Student: One feature of this site catches my eye: a cysteine in a strand of the target, with the binder's first and second loops both against it. The target is a DUF6968 domain-containing protein from Pseudoalteromonas, and the starting binder is a nanobody. Here are the two sequences.

Target: MNELAPISNIFSTLIASREFELFNCTGTEKVTVEIGTPVNDVETVSGYDWRCPIKIIIGSKIINDRACGVDSFQALSIAMNQLIKLRLETIAQEKEATIRLYSEEYDFEL

Starting binder: QVQLQESGGGLVQPGGSLRLSCAASGTFIRFSPMGWYRQAPGKERELVASIRTDGRTKYAESVEGRFTISRDNVKNTLYLQMNSLKPEDTAMYYCRDQGTDSWGQGTQVTVSS

Folding the sequences together gives this model.
């Protein structure tokens, strides 16, 4: 079997976005999370799987990422329910910040 | 920064077994299709086993029934259980995260009497 192709990081058409705030002792920073349309371009041995691209925007910094799934529903679900949570929590920990949504402290577990 | 570290290679007699591990950091392997590749001297690197995000697996014909790919999402670690090893399995084995296009440095497996 040959090497499977690298997975694209190209962001697709925007379908949803949400703005969070990171609060710490240095102030408030806005974080925008964007979700793109799932794309069927993840090479597998027997065909193609789906990726759901996300984009996280913090000031001038842009982080592109994706979740993968066997269909578009699974890729989207994993991106929304797992990937975004873990990425935002990691960023907040690095900045010693709490995550707020609509000016309220946000807990992904609720 | 994504890092993949393989371990568990070594010298083994024909018919023996080895378990390779690939510890990942800087990424979560649960969100990416993962694979084990191998390269024998003078040959092209080939896909040995792949695991999709839903856990479905595929194997090269030469190893099917003998090798098992698996992962532990809690430990963020990918595994390759290799049973009934043959001299033709001798190669450098590489872990790959397809989502980040990241490779480990490899672990040598040598099957010799």

Tutor: Number each chain sequentially from its first residue, and that cysteine is the target's C68. In the starting model, the binder's F31 pairs with it backbone to backbone, while P33 and T53 lie against it. CDR3 reaches a separate stretch, the target's loop from L4 to I7. All of this is computed, structures and outcomes alike; nothing has been measured, and whether any of these designs really binds is unknown.

Student: Take F28Y+G99I first. F28, in CDR1, rests on the target's L86, and G99, in CDR3, only brushes I7, N9 and R66. Can I order that pair without worrying about losing binding?

Tutor: No, predicted binding drops sharply, so the template stays as it is. The model doesn't settle on a placement for the variant, so there are no new contacts to read. Isoleucine may be too bulky where glycine had no side chain at all, but the round can't separate the two mutations.

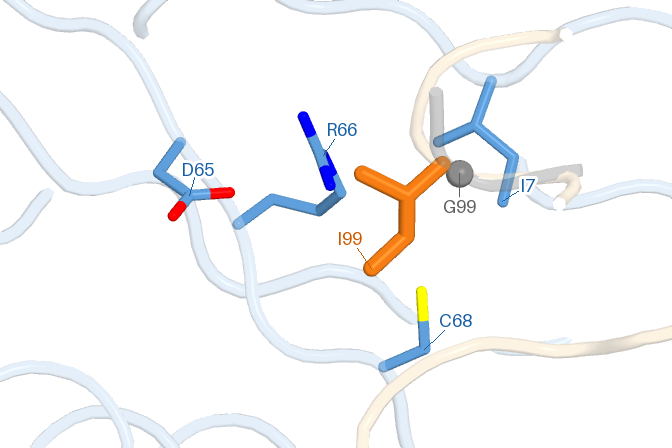
Close-up of G99I laid onto the earlier design's pose, near target residues I7, D65, R66 and C68, with the old side chain gray, the new one orange and the target blue. The close-ups each come from a single predicted structure, whose polar contacts are dashed; the text counts only contacts that most of the models share.

Student: Next, Q98N+D101Q, both in CDR3. Q98 touches L4 and I7, and its side chain hydrogen-bonds to the backbone of A5 and E43. D101 sits against P6. How does the pair change affinity for the target?

Tutor: It probably lowers it, by a lot, and the template is kept. Again the predicted pose is too uncertain to show what replaces the old contacts. Asparagine has the same amide as glutamine on a shorter side chain, so it may not reach as far.

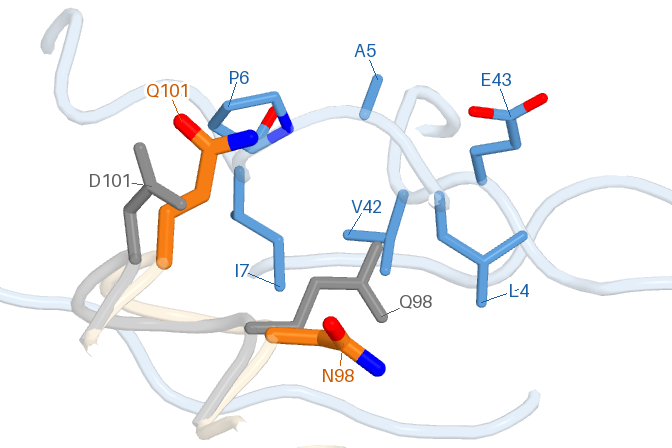
Close-up of Q98N and D101Q laid onto the earlier design's pose, near target residues L4, A5, P6, I7, V42 and E43.

Student: Now Q98N with a different partner, R52S in CDR2. R52 forms a salt bridge with the target's D49. Tell me plainly whether R52S+Q98N helps or harms the binder's binding.

Tutor: It harms it, and the predicted loss is large. The template doesn't change. No trustworthy interface emerges, so the fate of either contact is unclear. Q98N has now been in two poor rounds with different partners, which raises suspicion about it without proving anything.

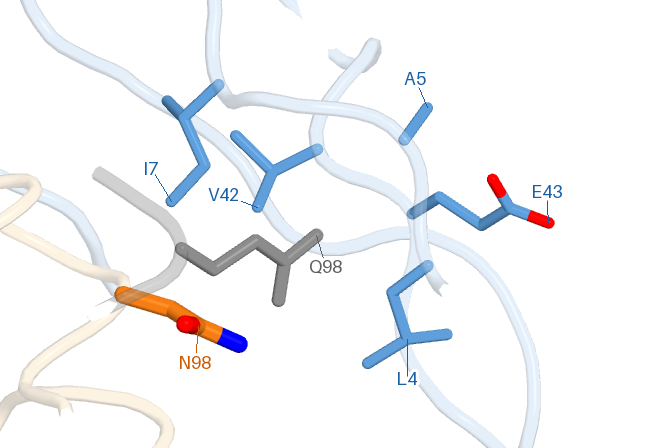
Close-up of Q98N, near target residues L4, A5, I7, V42 and E43.

Student: What about D54S+Y59R, also in CDR2? D54 leans on V70, and Y59 hardly meets the target, just grazing M1. Can I order it without worrying about binding?

Tutor: Yes, binding should hold about steady, though with no predicted gain the template isn't replaced. S54 only grazes V70, and R59 finds no lasting partner on the target. Elsewhere, R52 now touches T44, while F31 loses its backbone pairing with C68. Perhaps these two side chains simply had little at stake.

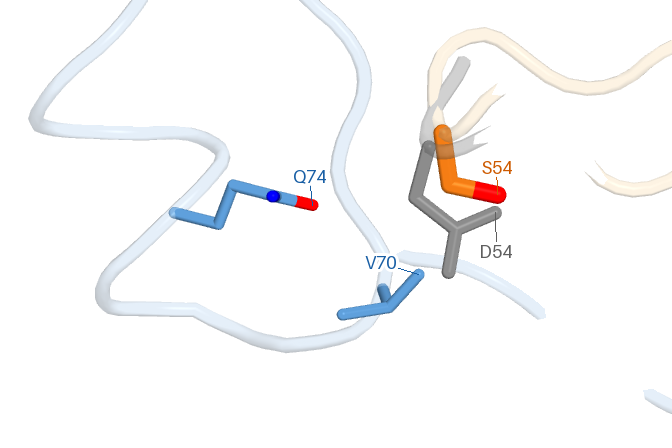
Close-up of D54S, near target residues V70 and Q74.

Student: Then R30Y+S50D. R30, in CDR1, hydrogen-bonds to Q82, and S50, in CDR2, lightly meets V45. How does that change affinity?

Tutor: It probably lowers it greatly, so the template carries on unchanged. The model can't place the variant with confidence. One plausible cost is the negative charge S50D brings up to V45, a nonpolar residue, but R30Y could be responsible instead.

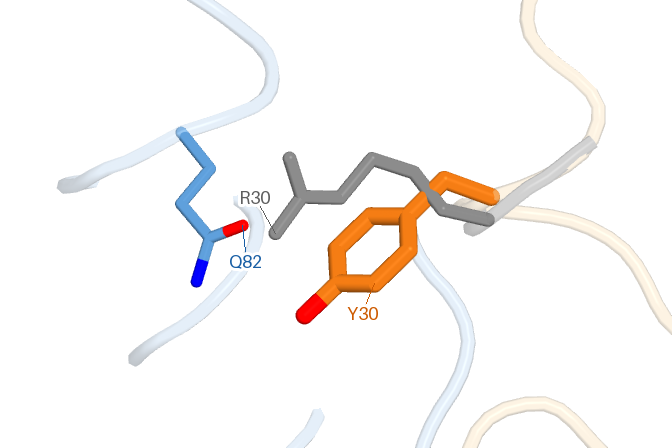
Close-up of R30Y, near target residue Q82.

Student: F28L+D101E looks gentle: one nonpolar residue for another, one acid for another. F28 still rests on L86 and D101 on P6. Does it help or harm?

Tutor: It harms, with a large predicted drop, and the template stands. The new contacts can't be read, because the pose is unreliable. Glutamate keeps the charge of aspartate but is longer, as was the glutamine tried there earlier, so length may matter beside P6. F28L remains an equal suspect.

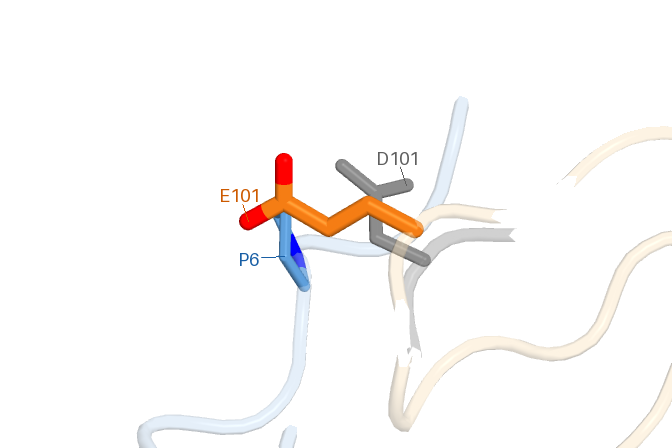
Close-up of D101E, near target residue P6.

Student: Staying in CDR2, T53V+K58N. The side chain of T53 hydrogen-bonds to the backbone of C68 and also rests against that residue, while K58 lies along V45. Can I order this without fear of losing binding?

Tutor: Yes, binding is predicted to improve, and both mutations enter the template. V53 gives up the hydrogen bond but still sits against C68, and N58 still meets V45. A neutral side chain may suit nonpolar V45 better than a charged lysine, though the gain belongs to the pair.

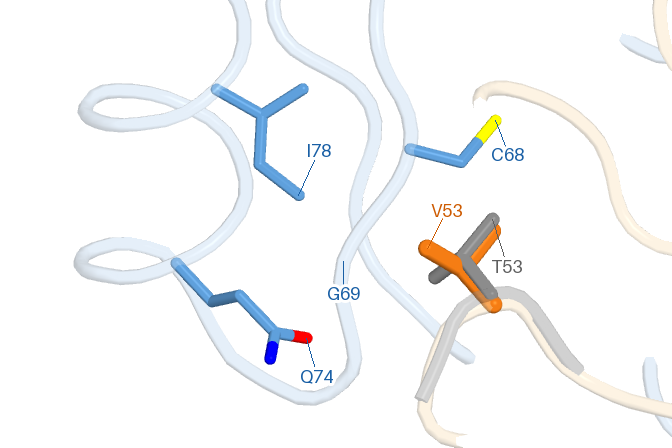
Close-up of T53V, near target residues C68, G69, Q74 and I78.

Student: From that new template, R30E+F31S in CDR1. R30 hydrogen-bonds to Q82, and F31 nestles among I78, Q82, L83 and L86. What happens to affinity?

Tutor: It probably falls a long way, so the template keeps R30 and F31. E30 merely skims Q82. S31 does hydrogen-bond to Q82, but its contacts with I78, L83 and L86 are gone. A small polar serine likely can't fill a nonpolar patch that held an aromatic ring.

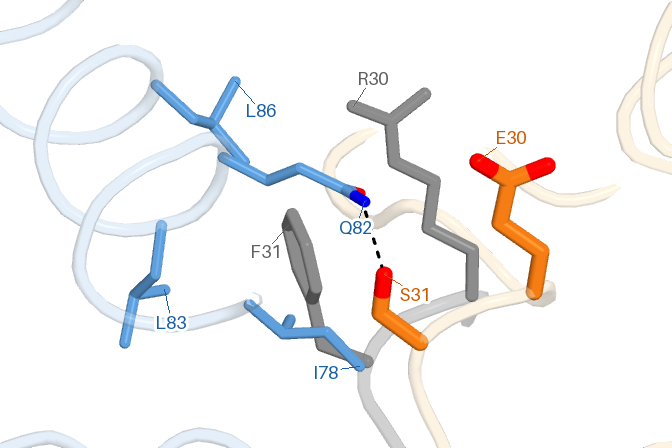
Close-up of F31S and R30E, near target residues I78, Q82, L83 and L86.

Student: Now R30Q+R52L, which removes two positive charges. R30 hydrogen-bonds to Q82, and R52 has its salt bridge with D49. Tell me plainly, help or harm?

Tutor: It helps, according to the prediction, and the template now carries Q30 and L52. Q30 lightly meets Q82 and L86, and L52 sits on T44. The binder's R56 now forms a salt bridge with D49 and touches V70. In exchange, D54 leaves V70, and G99 loses a backbone hydrogen bond to R66. R56 taking over the charge pairing may explain why losing R52 is tolerated.

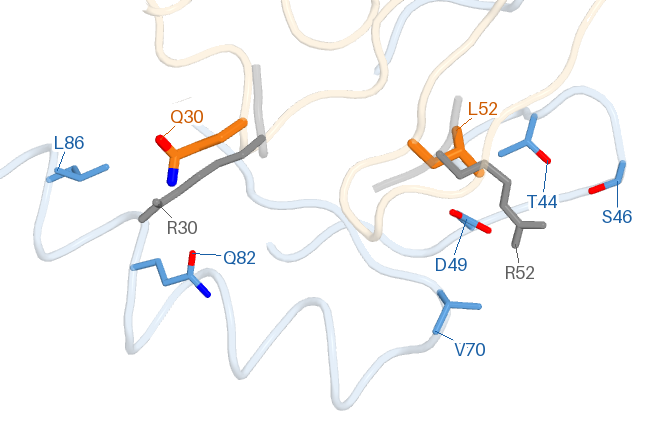
Close-up of R52L and R30Q, near target residues T44, S46, D49, V70, Q82 and L86.

Student: Back to CDR3 with R96F+Q98F. The R96 side chain hydrogen-bonds to the backbone of L4. Q98 has its contacts with L4 and I7, its side-chain bonds to the backbone of A5 and E43, and now a backbone pairing with I7. Is this safe to order?

Tutor: No, binding likely drops, and heavily; the template is untouched. The prediction offers no dependable pose. Phenylalanine's side chain can't make the hydrogen bonds that arginine and glutamine were making, which could account for the loss.

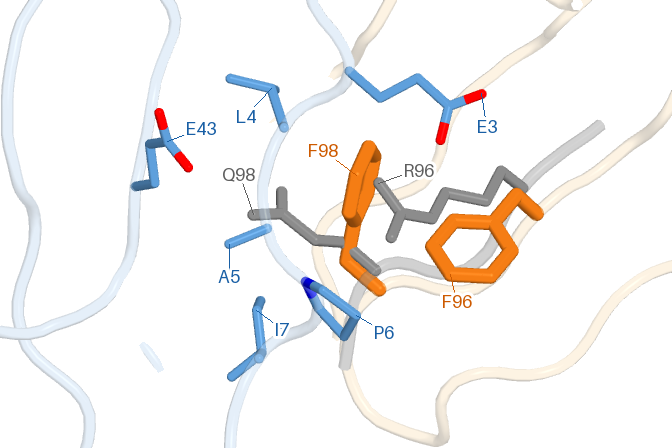
Close-up of Q98F and R96F, near target residues E3, L4, A5, P6, I7 and E43.

Student: Next, V53A+N58S trims the two CDR2 positions that changed earlier. V53 rests on C68 and N58 on V45. How does affinity respond?

Tutor: It probably rises, and the template takes both mutations. A53 still touches C68, and S58 still touches V45. Two backbone hydrogen bonds also appear elsewhere, from F31 to R66 and from G99 to N9. Smaller side chains may ease crowding, but the contacts don't show that directly, nor which mutation matters more.

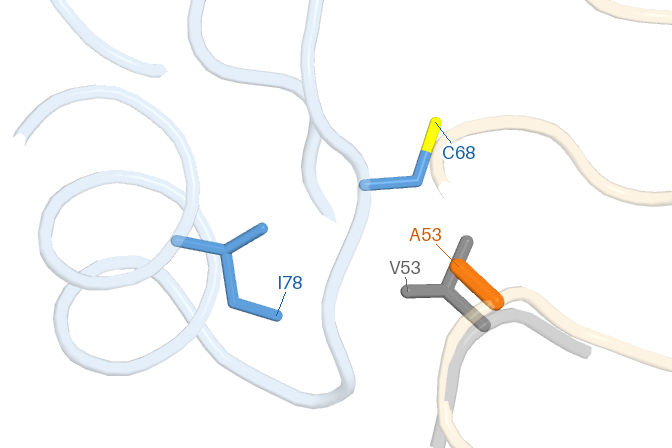
Close-up of V53A, near target residues C68 and I78.

Student: Q98N+T100Y now. Q98 keeps the contacts you described, and T100, its CDR3 neighbor, barely reaches R66. Does the pair help or harm?

Tutor: It harms, and the predicted fall is large, so the template holds. Y100 gains hydrogen bonds to D65 and R87. N98 keeps I7, including the backbone pairing, but loses L4 and the bonds to A5 and E43. F31 loses its backbone bonds to R66 and C68, and G99 its bond to N9. The new polar contacts apparently don't make up for those losses.

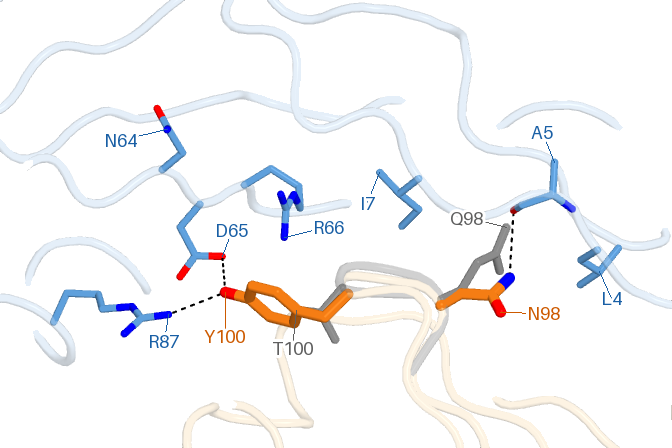
Close-up of Q98N and T100Y, near target residues L4, A5, I7, N64, D65, R66 and R87.

Student: Consider F31L+R96K, two fairly conservative swaps. F31 has its patch of I78, Q82, L83 and L86 plus backbone bonds to R66 and C68, and R96 bonds to the backbone of L4. Can I order it with an easy mind?

Tutor: No, a steep loss of binding is predicted, and the template remains. The modelled pose is too doubtful to list new contacts. Leucine is nonpolar but smaller than phenylalanine and has no aromatic ring, so it may fill the patch poorly. R96K may share the blame, even though it keeps the positive charge.

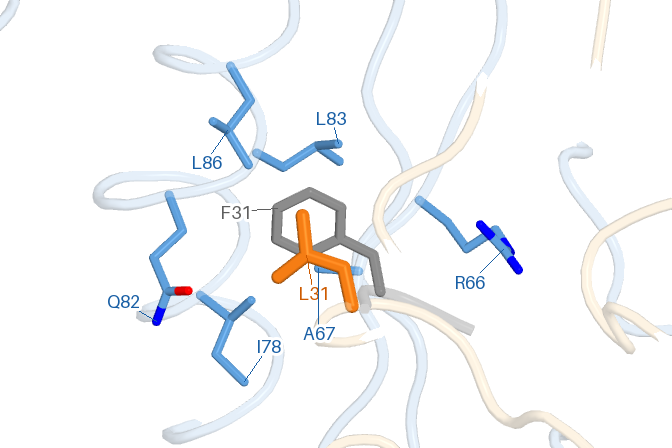
Close-up of F31L, near target residues R66, A67, I78, Q82, L83 and L86.

Student: R96Q+G99W, then. R96 still bonds to the backbone of L4, and the backbone of G99 bonds to N9. What does this do to affinity?

Tutor: It probably lowers it severely, and the template passes through unaltered. No settled arrangement comes out of the model. Tryptophan is the largest side chain there is, replacing the smallest residue, so crowding is a fair guess, with R96Q a possible contributor.

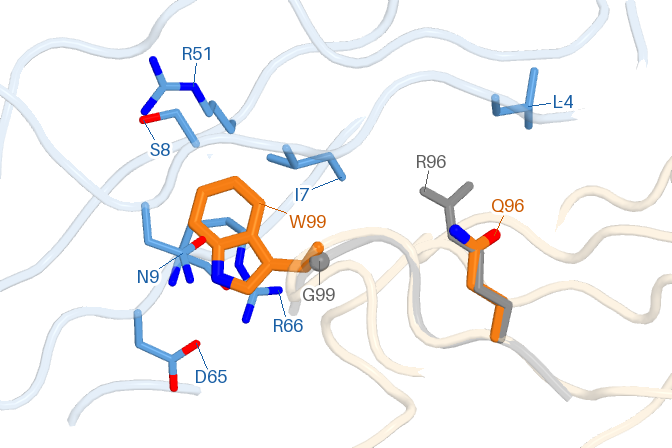
Close-up of G99W and R96Q laid onto the earlier design's pose, near target residues L4, I7, S8, N9, R51, D65 and R66.

Student: And P33T+G99D? P33, in CDR1, touches I7 and C68, while G99 has that backbone bond to N9. Help or harm, plainly?

Tutor: Harm, and a lot of it by the prediction; the template keeps P33 and G99. The variant's pose is unclear, so its contacts are too. Threonine brings a polar group to a spot where proline met I7 and C68, which may fit less well, but G99D can't be excluded.

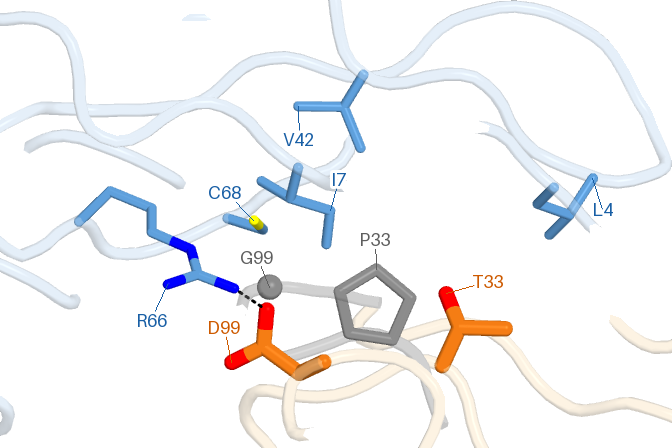
Close-up of G99D and P33T, near target residues L4, I7, V42, R66 and C68.

Student: Try S50M+Q98F. S50 just grazes V45, and Q98 has its usual contacts with L4, A5, I7 and E43. Would binding survive?

Tutor: Not well: a large drop is expected, and the template stays. M50 gains L4 and T44, and F98 keeps L4, I7 and the backbone pairing with I7. F31 picks up A67, and S32 hydrogen-bonds to R66. But the side-chain bonds to A5 and E43 vanish, F31 loses its backbone bond to R66, and Y37 and L47 lose their contacts with L4. Phenylalanine can fill space there, but it can't replace the amide's hydrogen bonds.

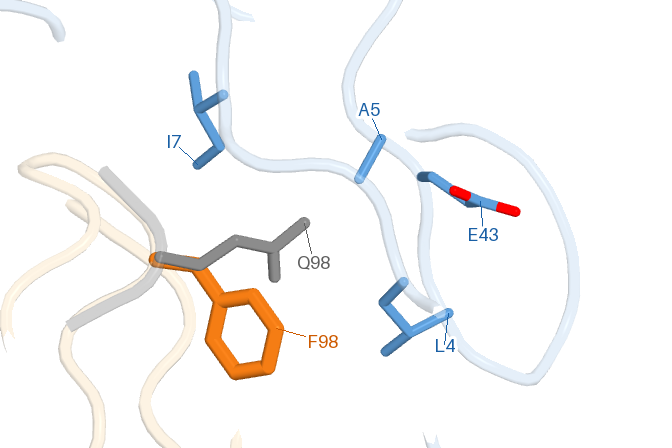
Close-up of Q98F, near target residues L4, A5, I7 and E43.

Student: R56H+T100D, then. R56, in CDR2, has the salt bridge with D49 and touches V70; T100 barely reaches R66. How does affinity change?

Tutor: It probably goes down, clearly though not as drastically as in many other rounds, and the template is retained. H56 holds no steady contact with the target, and D100 still only grazes R66. D54 returns to V70, but the backbone bonds from F31 to R66 and from G99 to N9 disappear. Histidine is shorter than arginine and mostly uncharged at neutral pH, so it's a weak substitute opposite D49.

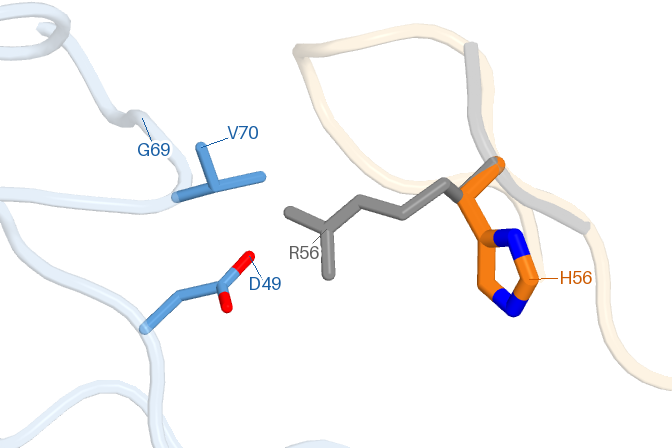
Close-up of R56H, near target residues D49, G69 and V70.

Student: So which design comes out on top?

Tutor: The template as V53A+N58S left it. Compared with the start, it carries R30Q, R52L, T53A and K58S, and its predicted binding is far better.

Final binder: QVQLQESGGGLVQPGGSLRLSCAASGTFIQFSPMGWYRQAPGKERELVASILADGRTSYAESVEGRFTISRDNVKNTLYLQMNSLKPEDTAMYYCRDQGTDSWGQGTQVTVSS

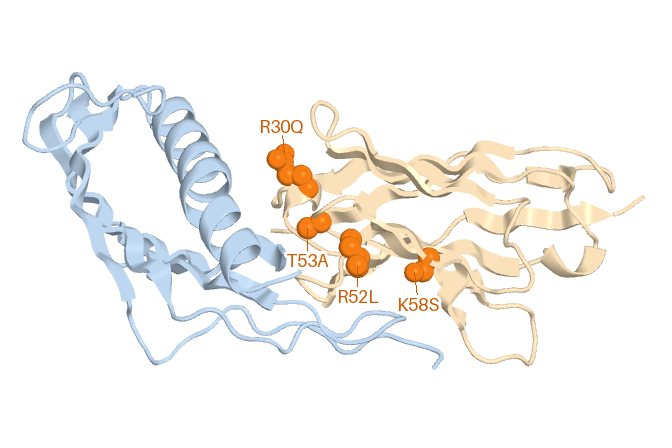
The whole final complex, with the target pale blue, the binder pale orange and the side chains that differ from the start shown as orange spheres.

Student: What does this target want from a binder, then?

Tutor: The predictions favor a large aromatic at F31, set among I78, Q82, L83 and L86; serine and leucine both came with large losses. F28 beside L86 looks similar, since neither tyrosine nor leucine did well. In CDR3, they favor keeping Q98, whose side chain can touch L4 and I7 while bonding to the backbone of A5 and E43. Asparagine and phenylalanine failed there with every partner tried. R96 is best left as arginine, G99 as glycine and D101 as aspartate.

CDR2 has more freedom. Small, uncharged residues look good at 53 and 58, against C68 and V45. Leucine is acceptable at 52 when R56 is there to pair with D49, so keep that arginine. At 30, glutamine did well in company, while tyrosine and glutamate sat in losing pairs.

Avoid side chains at 99, polar replacements at 31, and trading away Q98's hydrogen bonds for bulk. Keep one doubt in mind: every round changed two residues at once, so these are patterns across pairs, and no single mutation was tested alone.